The target was a stress responsive protein from Planctomycetota.

Target sequence: MLSHAVYFTMKDKGSIKSLIESCRTHLTNHPGVLSFAVGTCASEYDRQVNDRDFDVALEIIFESHAAHDTYQTSDRHQQFIADNAEKWAQVRVFDVDVDTLERN

Starting binder sequence: GKTYRFNLTEFQKERLLEIYKVIPGEFDYYAIDFEKIKKYKLVAKSKAGANLVKLLIKQIDANQ

All structures and binding changes described here were predicted by computation, not observed in experiments.

The first design made the mutations E26->I + L56->Y in the starting binder, and predicted binding was greatly reduced. Binder E26 had rested against target I81, and binder L56 against target A82. The mutant could not be placed reliably on the target, so its contacts were unknown. A tyrosine may have been too bulky for the space over A82, but either mutation could have been responsible.

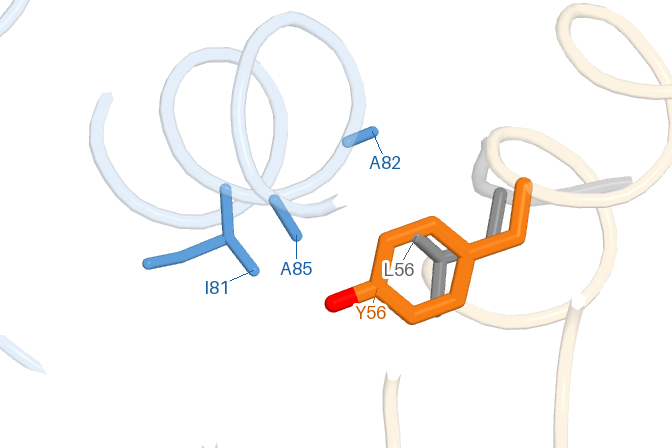
Binder mutation L56->Y is shown near target I81, A82 and A85, with the old side chain gray, the new one orange and target residues blue. The close-ups each come from a single predicted structure, whose polar contacts are dashed; only those that persist from model to model count as bonds in the text.

Y29->S, also made in the starting binder, was computed to be highly unfavorable. The ring of Y29, in the binder's second helix, had lain against target Q72 and T73, and with serine no dependable binding arrangement emerged. Serine retains a hydroxyl but covers far less surface, which suggested that the ring mattered.

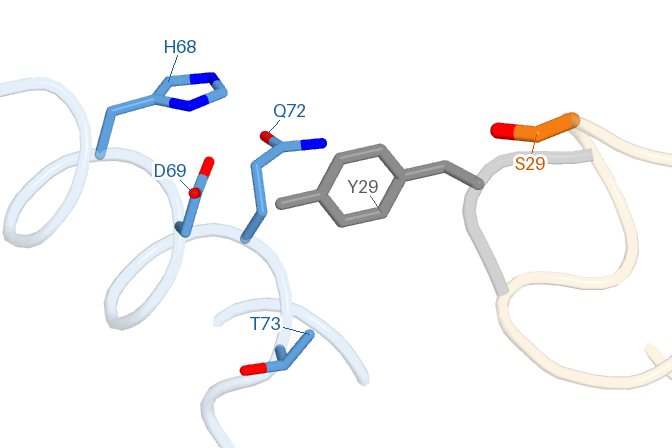
Binder mutation Y29->S is overlaid on the earlier design's pose, beside target H68, D69, Q72 and T73.

The combination V22->A + Y29->H + L56->W was expected to reduce affinity sharply. It altered three contacts at once: binder V22 with target W88 and Q90, binder Y29 with target Q72 and T73, and binder L56 with target A82. The resulting complex was too uncertain to interpret. Lost packing at position 22, a more polar ring at 29 and crowding at 56 were all plausible causes.

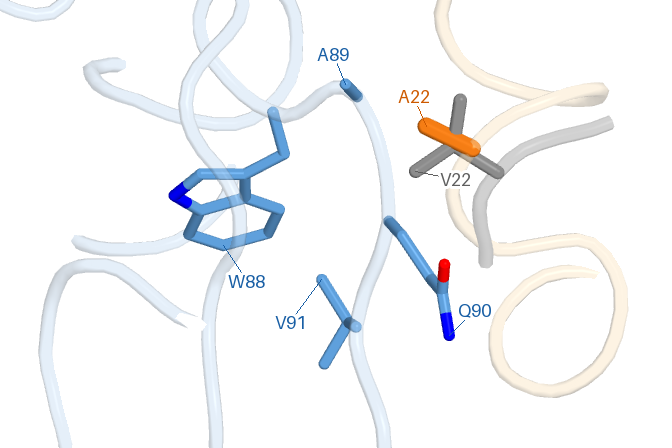
Binder mutation V22->A is shown with target W88, A89, Q90 and V91.

With I19->M + I23->F, predicted binding was reduced relative to the starting binder. Binder I19, in the first helix, had touched target A85 and E86, while I23, in the following loop, had met target W88 and V91. The new side chains could not be located with confidence. Both were still hydrophobic, so shape probably mattered at one or both positions.

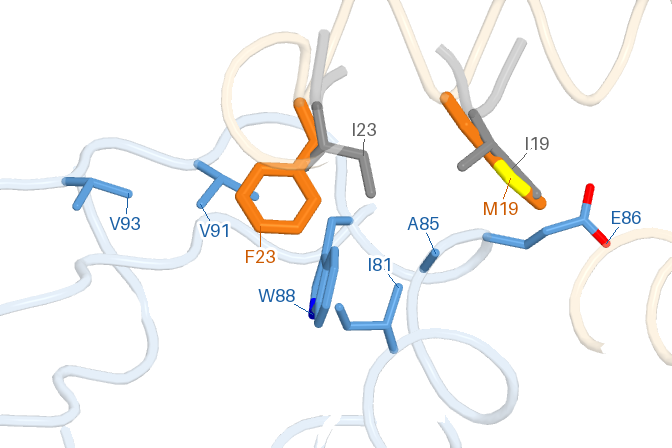
Binder mutations I19->M + I23->F appear among target I81, A85, E86, W88 and V91.

Y29->F improved predicted binding, and this design became the current lead. Binder F29 lay against target Q72 and T73 just as the tyrosine had. Taken with the serine result, this suggested that the ring supplied the useful contact, while the hydroxyl, which had no target partner in the starting complex, was dispensable there. The unchanged contacts did not explain the gain itself.

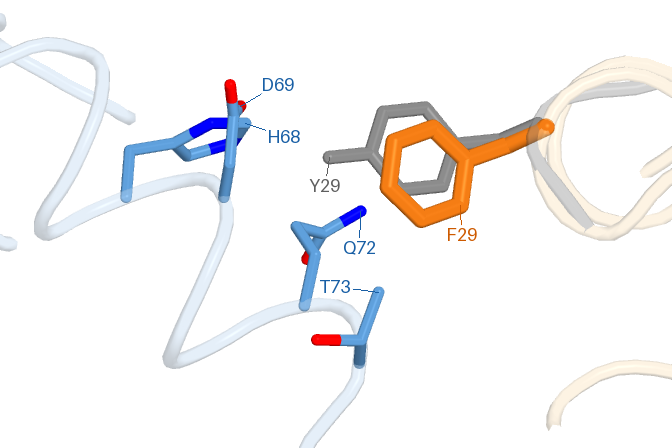
Binder mutation Y29->F is shown beside target H68, D69, Q72 and T73.

Adding V22->I + E26->A left predicted binding essentially unchanged, and neither mutation was kept. Binder I22 retained the valine's contacts with target W88, A89 and Q90 and also reached V91. Binder E26 had only grazed target Q72, H77 and I81, and alanine made no lasting contact. Both mutations may have been tolerated, or a gain from one may have offset a loss from the other.

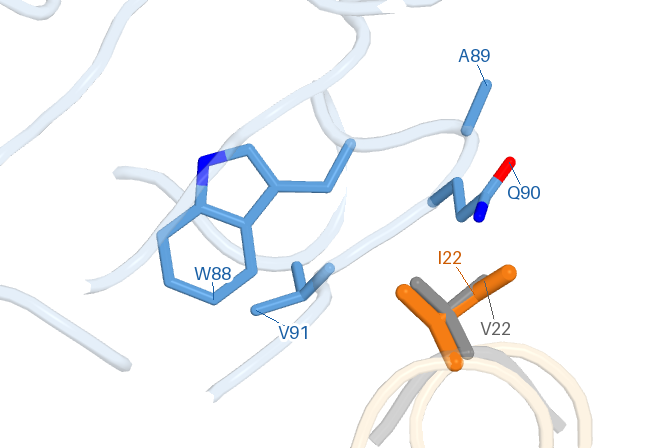
Binder mutation V22->I is shown against target W88, A89, Q90 and V91.

N7->D was computed to be strongly unfavorable. Binder N7, in the first strand, had no persistent contact with the target, yet the mutant lacked a well-defined bound position. The contacts offered no explanation, although the added negative charge might have disturbed the binder's own fold.

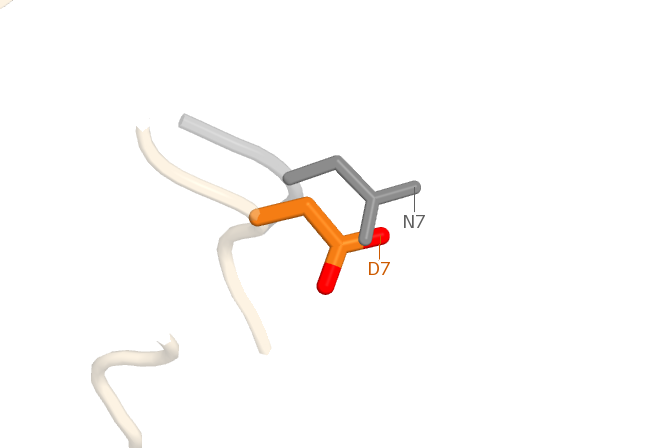
Binder mutation N7->D is overlaid on the earlier design's pose, with no target residue near enough to draw.

Predicted binding was greatly reduced by Y30->Q. In the current lead, binder Y30 formed hydrogen bonds to the backbone of target Q72 and to H77 while packing against Q78 and I81. No trustworthy complex was obtained with glutamine. That side chain can also form hydrogen bonds, but it probably could not match the reach and broad, rigid surface of tyrosine.

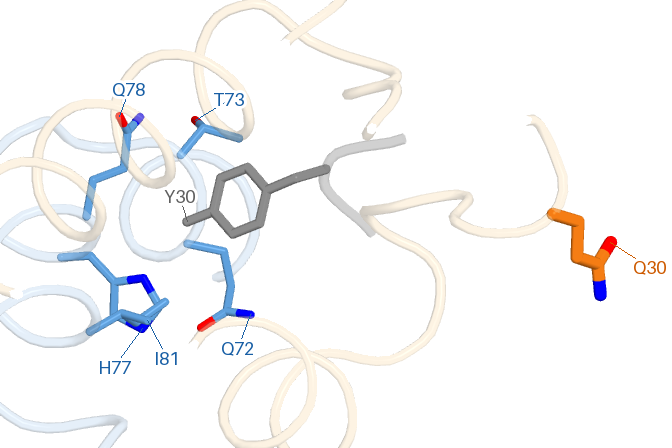
Binder mutation Y30->Q is overlaid on the earlier design's pose, among target Q72, T73, H77, Q78 and I81.

The design carrying R15->K + N51->R + Q59->K was expected to reduce affinity. Binder R15 had formed a salt bridge with target E86, which lysine hardly reached. In the binder's third helix, R51 still touched target Q78 but lacked the asparagine's hydrogen bond, and position 59 shifted from target A82 to D83. The two lost polar interactions were a likely cost, though their effects were not separated.

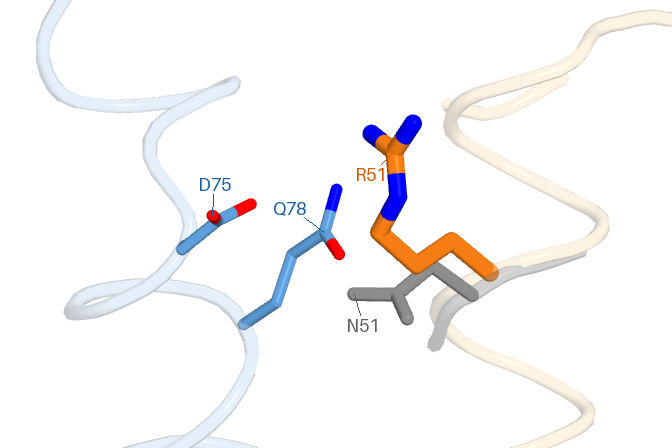
Binder mutation N51->R is shown with target D75 and Q78.

For I19->L + I60->F, the computed effect was very unfavorable. Binder I19 had sat against target A85 and E86, whereas binder I60 had only brushed E86. How the mutant would sit on the target was unresolved. This was the second replacement of I19 to accompany a loss, hinting at a preference for isoleucine's branching, but each had come with another mutation.

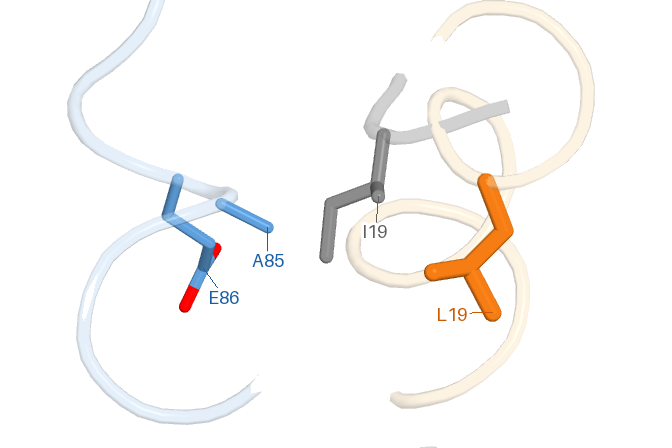
Binder mutation I19->L is overlaid on the earlier design's pose, next to target A85 and E86.

V22->K + I57->L greatly reduced predicted binding. Binder V22 had covered target W88, A89 and Q90, whereas lysine kept only the A89 contact and brought its positive charge close to target K11. Binder position 57 made no steady contact with either side chain. Lost packing and charge repulsion at position 22 were the likelier causes, although an effect of L57 within the binder could not be excluded.

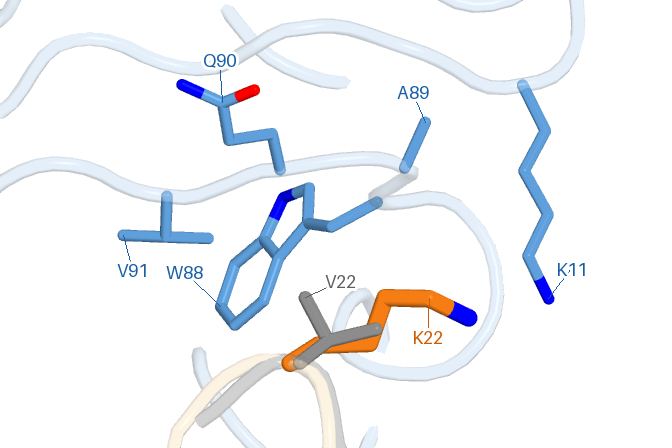
Binder mutation V22->K is shown with target K11, W88, A89, Q90 and V91.

F11->R + Y40->G + Q59->K was computed to be favorable, and all three mutations joined F29 in the current lead. Binder positions 11 and 40 did not engage the target before or after. Binder K59 lay against target D83, where glutamine had touched A82. A positive side chain suits an acidic neighbor, but no salt bridge was seen, and the same mutation had appeared in an unfavorable design. The gain could be assigned only to the set.

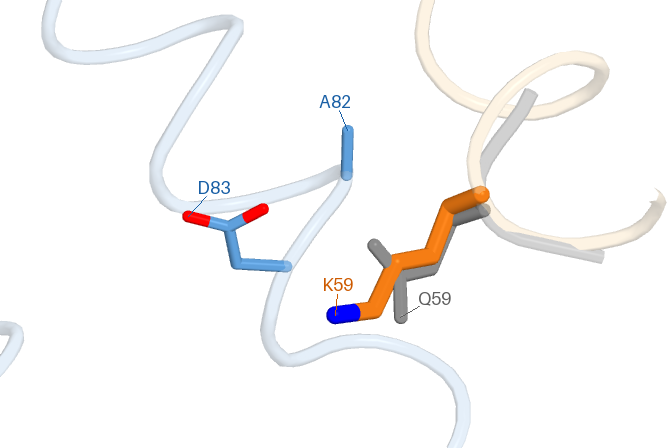
Binder mutation Q59->K is shown beside target A82 and D83.

After N63->S, predicted binding was about the same, and the current lead was retained. Binder N63, near the end of the third helix, had made only glancing contact with target E86, and the shorter serine lost it. That peripheral contact apparently contributed little.

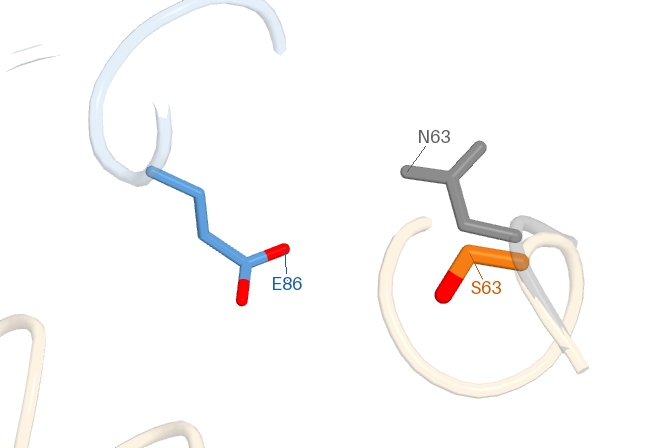
Binder mutation N63->S is shown near target E86.

The pair L55->Y + L56->I was expected to reduce affinity. Binder Y55 preserved the contacts with target Q78 and Q79 and added both packing and a hydrogen bond with D75, while binder I56 stayed on target A82. Elsewhere, binder V22 lost touch with target A89. The new side chains may have altered how the binder was seated, and an extra hydrogen bond did not guarantee a better design.

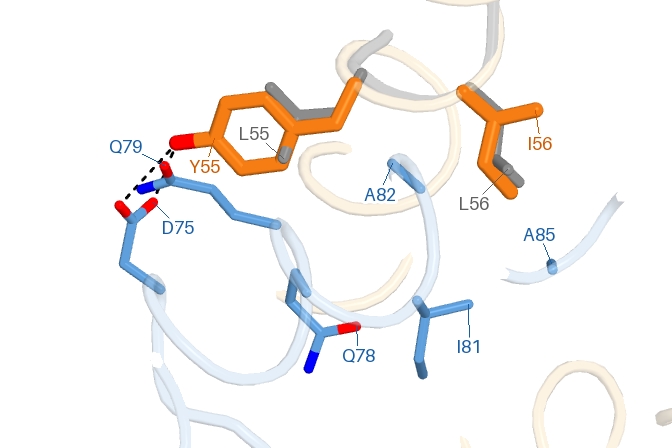
Binder mutations L55->Y + L56->I appear with target D75, Q78, Q79 and A82.

Y30->H + I60->Y was computed to be highly unfavorable. Binder H30 touched target T73 and hydrogen-bonded to Q78, but lacked the tyrosine's bonds to Q72 and H77 and its contact with I81. Binder Y60 gained packing and a hydrogen bond with target E86. The changes spread: binder F29 and A48 picked up target D69 and T73, respectively, while binder I19 left target A85 and E86, and binder L55 left target Q79. This fitted a role for Y30 in seating the binder, though Y60 may also have contributed.

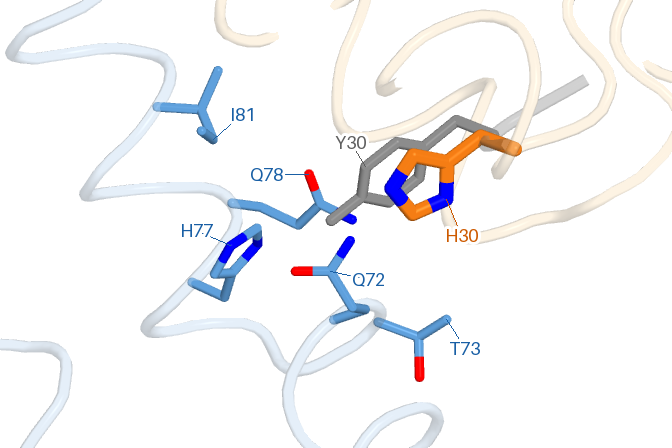
Binder mutation Y30->H is shown among target Q72, T73, H77, Q78 and I81.

Predicted binding was effectively unchanged by F29->Y + K59->R, so the pair was not carried forward. Binder Y29 now hydrogen-bonded to target D69 and touched Q72, but no longer T73. Binder R59 formed a salt bridge with target D83 while also approaching the positive charge of target K87. The new attractions may have been balanced by that repulsion and the lost packing.

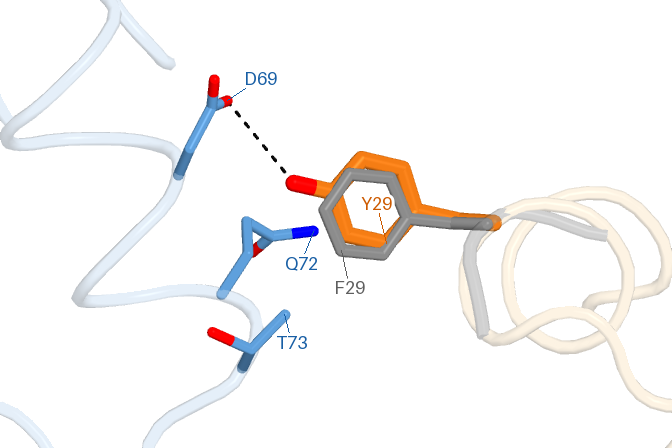
Binder mutation F29->Y is shown with target D69, Q72 and T73.

With R15->K + V22->T, affinity was expected to be reduced. Lysine at binder position 15 again gave up the salt bridge with target E86. Binder T22, similar to valine in shape but more polar, held target W88 and Q90 but lost A89. A new contact between binder F29 and target D69, and a hydrogen bond between binder N63 and target E86, apparently did not compensate.

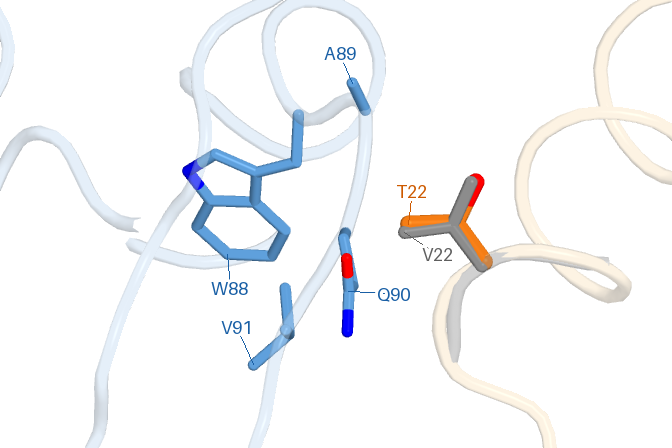
Binder mutation V22->T is shown against target W88, A89, Q90 and V91.

R15->H + F29->Y was expected to enhance affinity, and both mutations entered the current lead. Binder H15 replaced the salt bridge to target E86 with a hydrogen bond and packing, staying engaged where lysine had not. Binder Y29 again kept its contact with target Q72 and exchanged that with T73 for a hydrogen bond to D69, a bond absent from the starting complex. Both target carboxylates thus had hydrogen-bonding partners. Because tyrosine had shown no advantage in earlier designs, its value may have depended on the other residues present, and neither mutation could be credited alone.

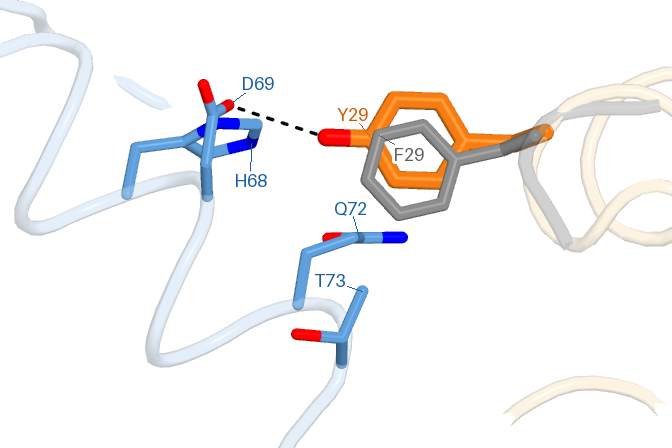
Binder mutation F29->Y is shown beside target H68, D69, Q72 and T73.

A48->L + N51->K + L52->Y reduced predicted binding. Binder L48 made fuller contact with target T73, and binder K51 traded the asparagine's interactions with target Q78 for a salt bridge to D75. Binder Y52 touched target Q78 and I81 as leucine had, and binder K59 gained a salt bridge with target D83. However, binder E26 and Y30 both lost their packing against target I81, and Y30 lost its hydrogen bond to target H77. The larger side chains may have displaced Y30, at a cost the new salt bridges did not repay.

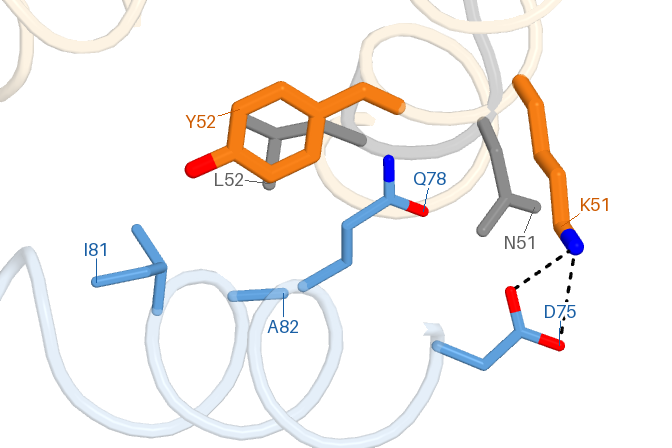
Binder mutations N51->K + L52->Y appear with target D75, Q78, I81 and A82.

The best design overall was the one produced by R15->H + F29->Y. With position 29 back to tyrosine, it differed from the starting binder by F11->R + R15->H + Y40->G + Q59->K. Its predicted binding was greatly improved over the start, and its interface was modelled with confidence.

Final binder sequence: GKTYRFNLTERQKEHLLEIYKVIPGEFDYYAIDFEKIKKGKLVAKSKAGANLVKLLIKKIDANQ

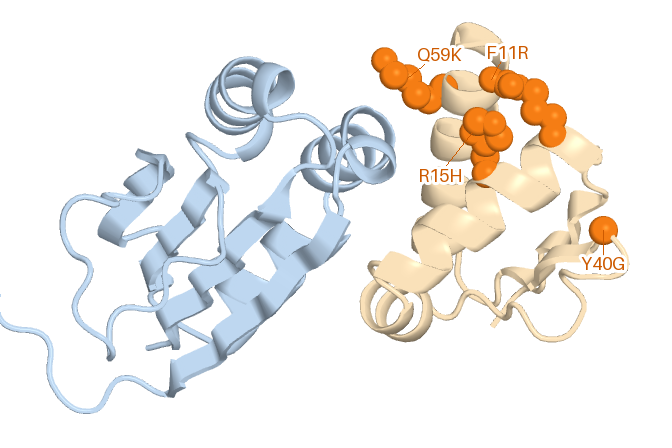
The whole final complex is shown with the target pale blue, the binder pale orange and the side chains that differ from the start as orange spheres.

Against this target, the predictions favored two aromatic residues in the binder's second helix. Position 30 was best served by tyrosine, which hydrogen-bonded to the backbone of target Q72 and to H77 while covering T73, Q78 and I81. Position 29 accepted phenylalanine or tyrosine against target Q72, with tyrosine also able to bond to D69. Aliphatic side chains carried much of the remaining interface, although their mutations were tested only in combinations: binder I19 met target A85 and E86, binder V22 and I23 covered the target stretch from W88 to V91, and binder L52, L55 and L56 lined the target helix from Q78 to A82. The favored polar arrangement placed binder H15 at target E86, binder N51 at target Q78 and binder K59 beside target A82 and D83. Binder E26 contacted target Q72 and I81 but appeared less essential.

The predictions argued against removing the ring at binder position 29, replacing Y30 or introducing aspartate at position 7. With less certainty, they also disfavored lysine at binder position 15, a small, polar or positive residue at 22, a long basic residue at 51, and aromatic bulk at 23, 52, 55, 56 or 60. Designs that added hydrogen bonds or salt bridges while disturbing the contacts of binder Y30 were computed to be unfavorable.